How does a binder grip a surface where acidic side chains, which are costly to strip of water, sit among methionines and aromatic rings? That is the problem posed by this site on a HicB-family antitoxin, which spans helices, strands and loops.

Target sequence: MRYVYPAVFTPEENGQFTVNFPDLESCYTCGDDLVDALYMAEDVLAMTLVSYENNSTPIPTPSKKLSLEDGEFQNFIVCDTDSYRKQNIFIH

Starting nanobody sequence: QVQLVESGGGVVQPGRSLRLSCAASGFTISFNTMGWYRQAPGKQRELVARIYRGTGIINYADSVKGRFTISRDNSKNTMYLQMNSLKPEDTAVYYCAARPLNWPRKGSDYWGQGTQVTVSS

Folding the sequences together gives this model.
Amino acid sequence: MRYVYPAVFTPEENGQFTVNFPDLESCYTCGDDLVDALYMAEDVLAMTLVSYENNSTPIPTPSKKLSLEDGEFQNFIVCDTDSYRKQNIFIH
Amino acid sequence: QVQLVESGGGVVQPGRSLRLSCAASGFTISFNTMGWYRQAPGKQRELVARIYRGTGIINYADSVKGRFTISRDNSKNTMYLQMNSLKPEDTAVYYCAARPLNWPRKGSDYWGQGTQVTVSS
Repeated sequence: MRYVYPAVFTPEENGQFTVNFPDLESCYTCGDDLVDALYMAEDVLAMTLVSYENNSTPIPTPSKKLSLEDGEFQNFIVCDTDSYRKQNIFIH
Repeated sequence: QVQLVESGGGVVQPGRSLRLSCAASGFTISFNTMGWYRQAPGKQRELVARIYRGTGIINYADSVKGRFTISRDNSKNTMYLQMNSLKPEDTAVYYCAARPLNWPRKGSDYWGQGTQVTVSS
């Protein structure tokens, strides 16, 4: 299935970004730069939603607009759990 | 106990090739974003190549694109770096690293001990 969730990106002083999905429990990561953080965000989102699908966990409705603190920004992250399963053999 | 062991470093002439190996134990490399980094004396450590766990996307540093190839063999739990057309500026200690998916803000990677690569006439 295809999903879209908003993520909060927090720039760090060392040029890294932390990424959090407020709509999803324990769904967070970071990256060395924005491109790296975007790749990590797609991966963690897909894995989290595959886990929800596998466990029949109710999938939360994505927020449209997140509350942001100074310096934070929101970006929408897209994933496809069918494509993710095909690439990752450790998720049955 | 997590362990990463690099091998395959050495002294070579410019234009030659080396293949680095990173053997992992205590975890499965396919569950982790894996990377090669290098550090020359007096310089900051820099990313050379990264392979992303989920998507399999590969990123290279601009300085090595077209010369270096990252790969993995999941059956051997081993990552590789094929280094072709080596230049003196590739001289460094090369490290492999494993990054967990829920990567916290800083310093969560596991690192190997490093292997020296020296490219000189």

Every structure here is a computer model, and every effect on binding is predicted from those models rather than measured. Residues are numbered sequentially along each chain, not by an antibody scheme. All substitutions are in the binder, and each variant is compared with its parent, the best design so far.

Binder Y52, in CDR2, hydrogen-bonds to target D36 and packs against D36, Y39 and M40. Would you expect Y52I to destabilise the complex?

Prediction: Yes, the complex is likely destabilised severely, and no reliable pose emerges. Isoleucine has neither the hydroxyl nor the broad ring, which probably suit this mixed patch.

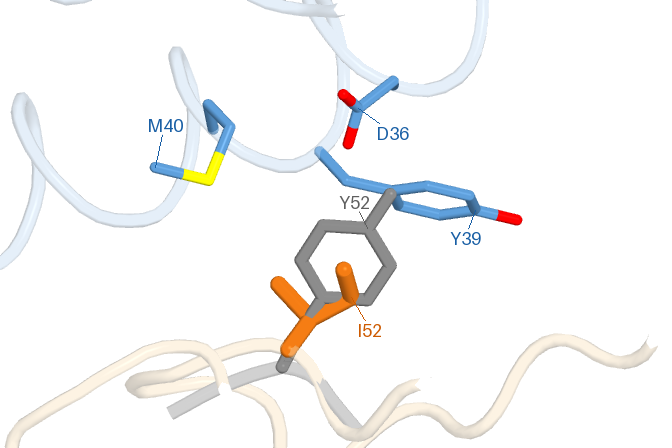
Y52I is laid onto the parent's pose, with the old side chain gray, the new one orange and target D36, Y39 and M40 blue. Only one of the repeated predictions is pictured each time, with dashes for its possible hydrogen bonds; the description keeps to bonds found in a majority of the models.

Binder T33, in CDR1, grazes target M40, while binder P100, in CDR3, has no steady contact. What is the effect of T33L with P100E on binding?

Prediction: Strongly negative. The binder finds no settled position. Crowding, a loosened loop or added negative charge could be responsible, but the two substitutions cannot be separated.

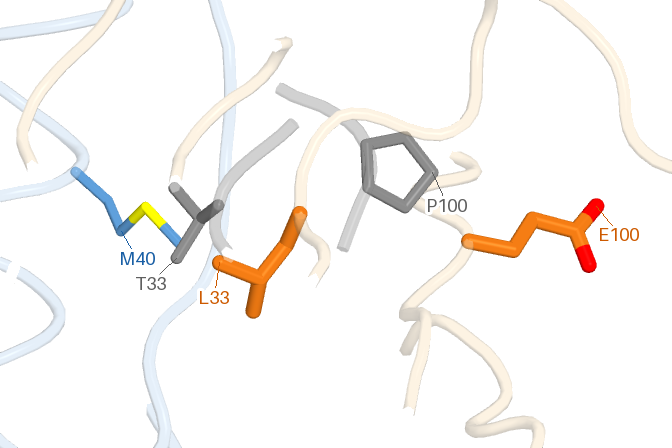
T33L and P100E are shown with target M40.

Binder N102, in CDR3, only brushes target M47. Can you tell whether N102Q damages the interface?

Prediction: It likely benefits binding, and this variant becomes the parent. Q102 hydrogen-bonds to the backbone of target S26 and rests against Y28, V44 and M47. The extra methylene probably brings the amide within reach. Binder R53 also gains packing against target D43.

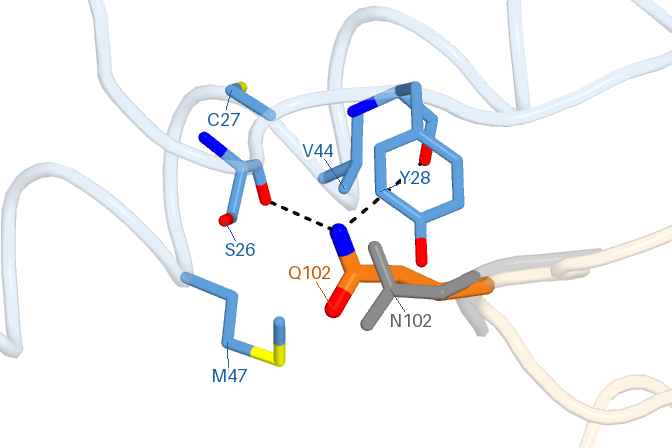
N102Q is shown with target S26, C27, Y28, V44 and M47.

Binder T55, in CDR2, makes marginal contact with target Q87. How would you describe the impact of T55A on binding?

Prediction: Very negative, most likely, with no dependable pose. So light a contact does not explain so large a loss.

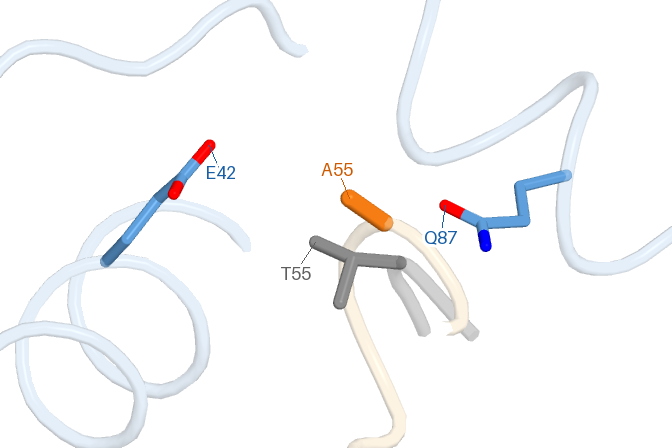
T55A is shown with target E42 and Q87.

Binder R53, in CDR2, forms a salt bridge with target D43 and a hydrogen bond to Y84. Binder R99, in CDR3, pairs with target D32 and D36 and lies against M40. Would you expect R53Y with R99Y to destabilise the complex?

Prediction: Yes, likely by a wide margin, and the pose becomes uncertain. Removing two positive charges from an acidic site is a plausible cause, though neither can be blamed individually.

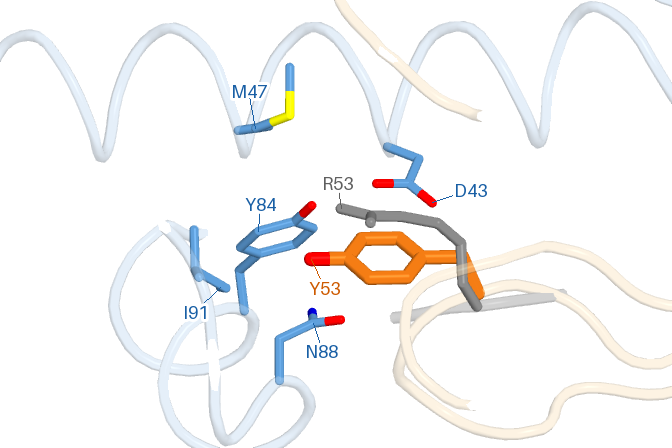
R53Y is laid onto the parent's pose beside target D43, M47 and Y84.

Binder L101, in CDR3, packs against target D43, V44 and M47, and its backbone hydrogen-bonds to T29. What is the effect of L101V on binding?

Prediction: Neutral. Valine keeps these contacts, so the shorter side chain seems sufficient. Binder W103 gains a backbone hydrogen bond with target C30 and contact with G31, to no clear advantage, and the parent keeps leucine.

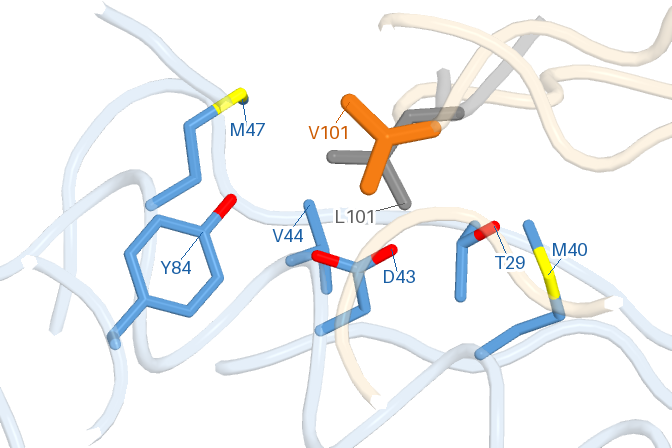
L101V is shown with target T29, D43, V44 and M47.

Binder R53 engages target D43 and Y84. Can you tell whether R53K damages the interface?

Prediction: Yes, binding likely suffers greatly, and no convincing pose remains. Lysine keeps the charge, so charge alone is apparently not what this loop needs.

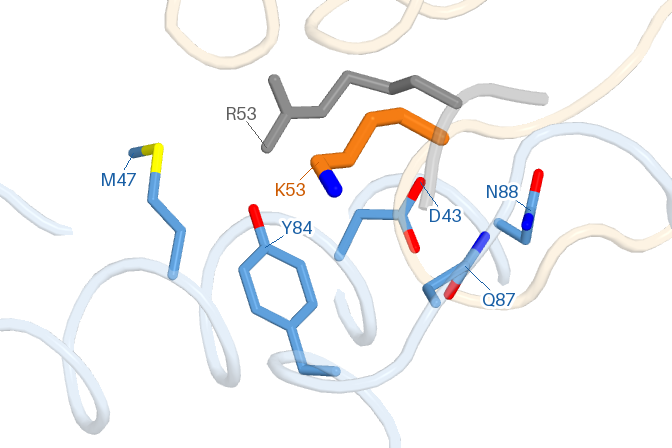
R53K is shown with target D43, M47 and Y84.

Binder R50, in CDR2, forms salt bridges with target D32 and D36. How would you describe the impact of R50Y on binding?

Prediction: Very negative, most likely. The binder cannot be placed reliably, presumably because a neutral ring cannot balance two carboxylates.

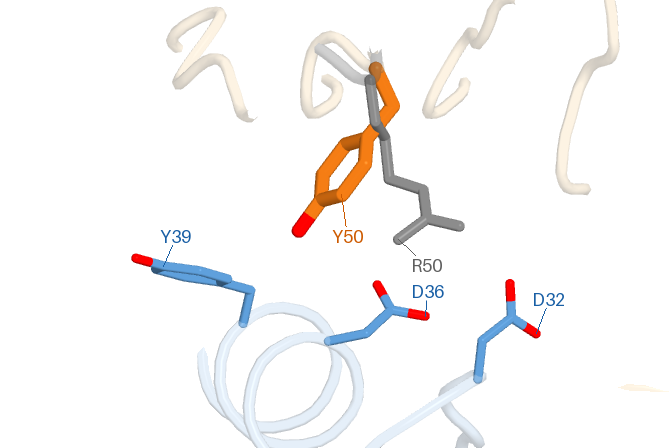
R50Y is laid onto the parent's pose beside target D32 and D36.

Binder R50 pairs with those same aspartates, and binder W103, in CDR3, leans on target C30. Would you expect R50N with W103F to destabilise the complex?

Prediction: Yes, the complex is likely much less stable, with no clear pose. The lost salt bridges are a suspect, but this variant alone cannot assign the blame.

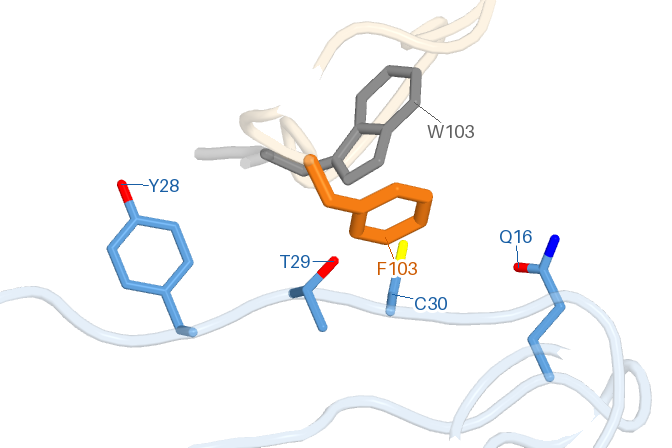
W103F is laid onto the parent's pose beside target Q16, Y28, T29 and C30.

Binder R50 meets target D32 and D36 through its guanidinium group. What is the effect of R50K on binding?

Prediction: Negative. The pose is again uncertain, though the loss is milder than with tyrosine. Charge probably helps, while arginine's reach and forked head may be needed to engage both acids.

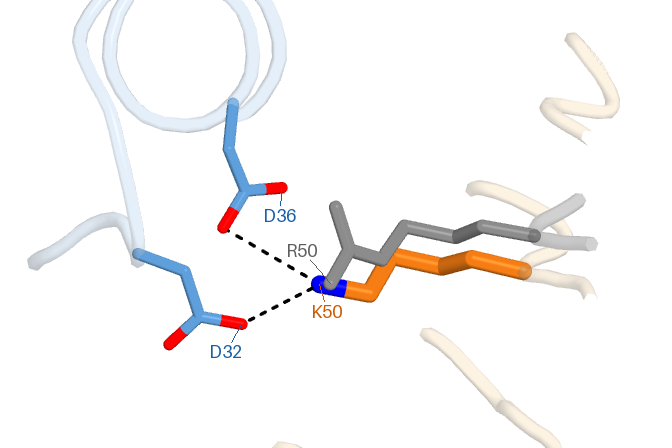
R50K is shown with target D32 and D36.

Binder W103 rests on target C30. Can you tell whether W103F alone damages the interface?

Prediction: Binding likely holds, and the parent keeps tryptophan. F103 merely skims target Y28, so the larger ring seems dispensable here. This points to R50N as the main cause of the earlier paired loss.

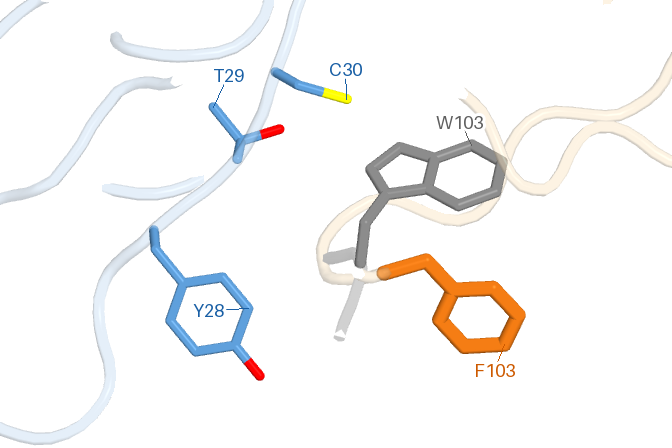
W103F is shown with target Y28, T29 and C30.

Binder G54, in CDR2, lies at the fringe of target D43, Q87 and N88. How would you describe the impact of G54S on binding?

Prediction: Negative, most likely. S54 hydrogen-bonds to target D43, packs against D43 and Y84, and bonds through its backbone to Q87. However, the pose shifts, and binder L101 loses its hydrogen bond to target T29 and its packing against D43 and V44. The cost in CDR3 seems to outweigh the local gain.

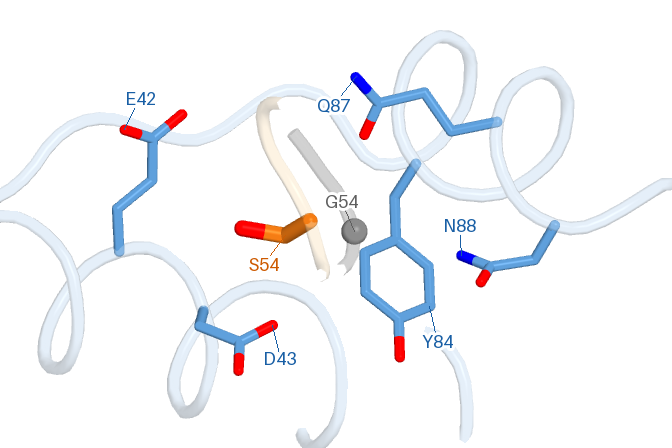
G54S is shown with target D43, Y84, Q87 and N88.

Binder Q102 bonds to the backbone of target S26 and contacts Y28, V44 and M47. Would you expect Q102I to destabilise the complex?

Prediction: Yes, the complex is likely destabilised. I102 retains only the contact with target M47. Together with the asparagine comparison, this suggests that both length and a polar tip matter.

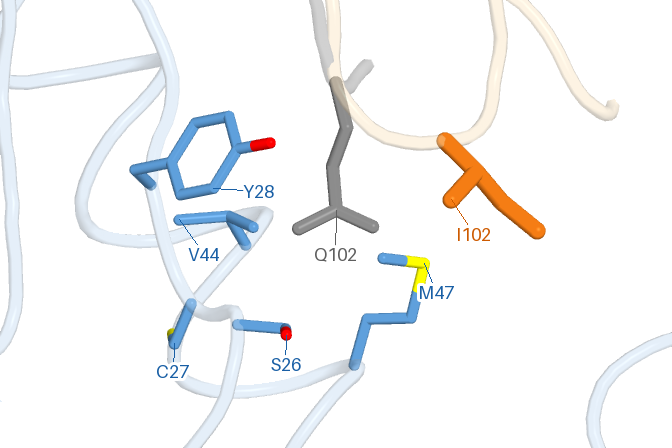
Q102I is shown with target S26, Y28, V44 and M47.

Binder R50 bridges target D32 and D36. What is the effect of R50D on binding?

Prediction: Strongly negative. No trustworthy pose appears, probably because the new carboxylate repels the two that arginine attracts.

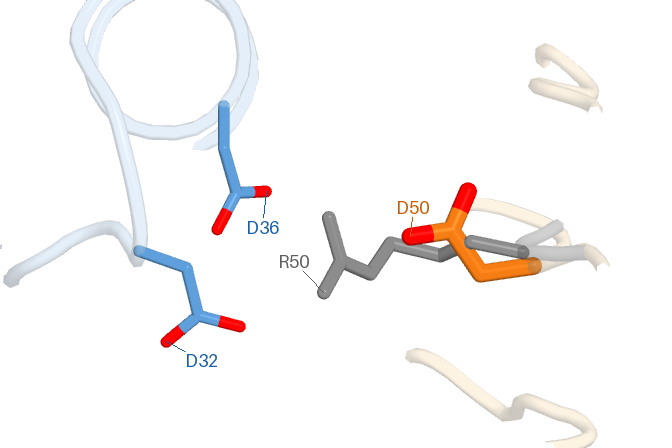
R50D is laid onto the parent's pose beside target D32 and D36.

Binder R53 has its salt bridge to target D43 and hydrogen bond to Y84, while binder G54 scarcely reaches target D43, Q87 and N88. Can you tell whether R53A with G54I damages the interface?

Prediction: It likely benefits binding, and both substitutions join N102Q in the parent. The backbones of binder A53, I54 and T55 now hydrogen-bond to target D43, and I54 nestles against target D43, M47 and Y84. Binder T33 and T55 gain packing against target M40 and E42, respectively. Backbone bonds and hydrophobic burial appear to more than repay the lost salt bridge, although neither substitution can be credited alone.

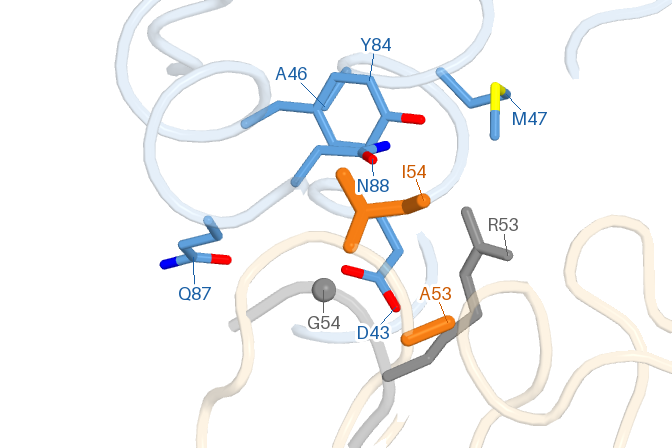
R53A and G54I are shown with target D43, A46, M47 and Y84.

In this parent, binder Y52 still bonds to target D36 and lies against D36, Y39 and M40. How would you describe the impact of Y52K on binding?

Prediction: Very negative, most likely, with no secure pose. Lysine could in principle pair with the aspartate, but its flexible chain probably cannot replace the ring's packing.

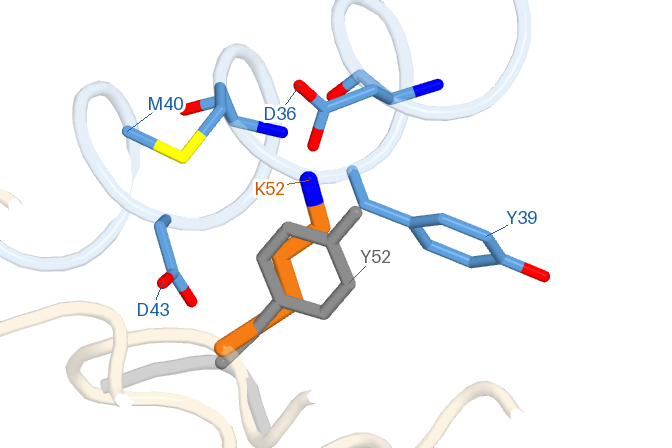
Y52K is laid onto the parent's pose beside target D36, Y39, M40 and D43.

Binder L101 still contacts target T29, D43, V44 and M47. Would you expect L101V to destabilise the complex in the present parent?

Prediction: No, the complex is likely stabilised, and the substitution is carried forward. V101 keeps the same partners, while binder Q102 gains packing against target Y28 and binder W103 gains backbone hydrogen bonds to target T29 and C30. Valine may let CDR3 settle along this strand. Its earlier neutral result suggests that the benefit depends on the altered CDR2.

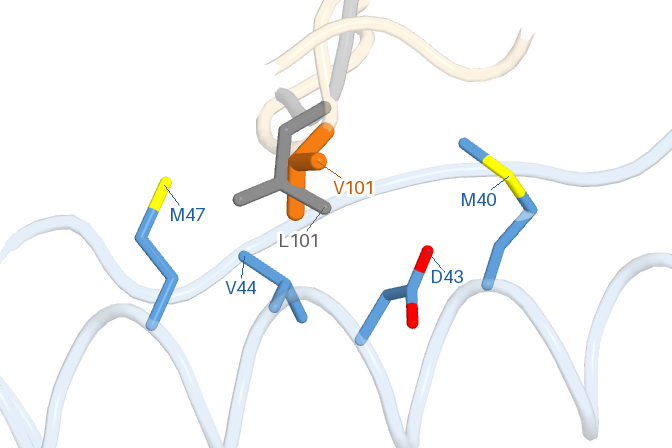
L101V is shown with target M40, D43, V44 and M47.

Binder Y52 hydrogen-bonds to target D36 and sits against Y39 and M40. What is the effect of Y52H on binding?

Prediction: Strongly negative. The pose is left unresolved. Histidine is aromatic and polar, but may be too short to reproduce tyrosine's bond and packing together.

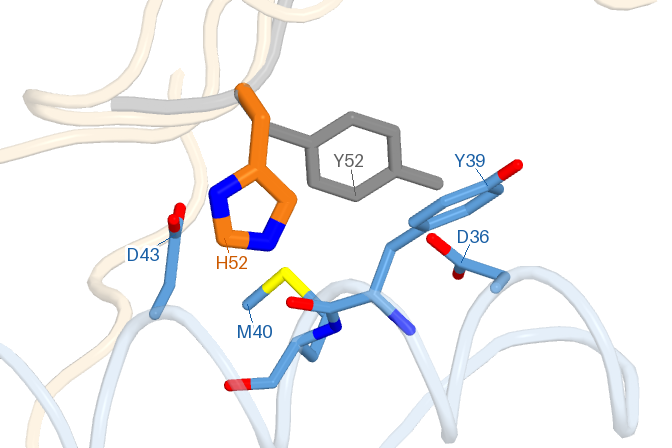
Y52H is laid onto the parent's pose beside target D36, Y39, M40 and D43.

The best design of the series carries R53A, G54I, L101V and N102Q. It is predicted to bind far better than the start, with a confidently modelled interface.

Final sequence: QVQLVESGGGVVQPGRSLRLSCAASGFTISFNTMGWYRQAPGKQRELVARIYAITGIINYADSVKGRFTISRDNSKNTMYLQMNSLKPEDTAVYYCAARPVQWPRKGSDYWGQGTQVTVSS

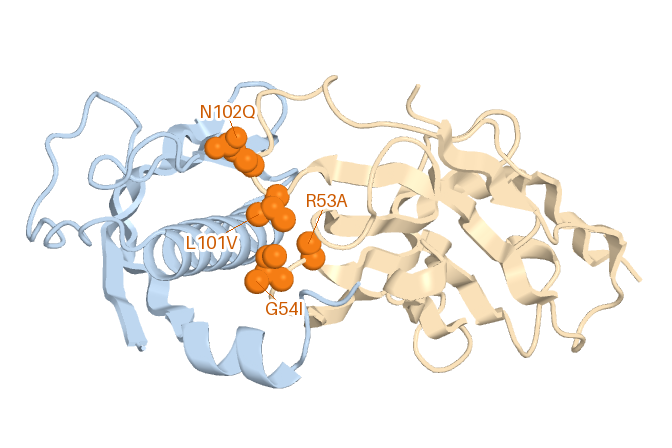
The final complex is shown with the target pale blue, the binder pale orange and the side chains that differ from the start as orange spheres.

The predictions favor a binder that meets the target's acids in two ways. Target D32 and D36 take salt bridges from binder R50 and R99, although R99 is never varied alone. Target D43 is better served by the backbone of binder residues 53 to 55, with a small A53 and a hydrophobic I54 that covers target M47, Y84, I89 and F90. Tyrosine is favored at binder position 52, for both its hydrogen bond and its packing, and threonine at 55.

In CDR3, the predictions favor a compact valine at 101 alongside that CDR2, a long amide at 102, and backbone hydrogen bonds to target T29 and C30. Binder position 103 tolerates phenylalanine in the parent where it is tried. They disfavor every tested replacement of binder R50 or Y52, even conservative ones, as well as lysine at 53, serine at 54, alanine at 55, isoleucine at 102, and the pairs T33L with P100E and R53Y with R99Y.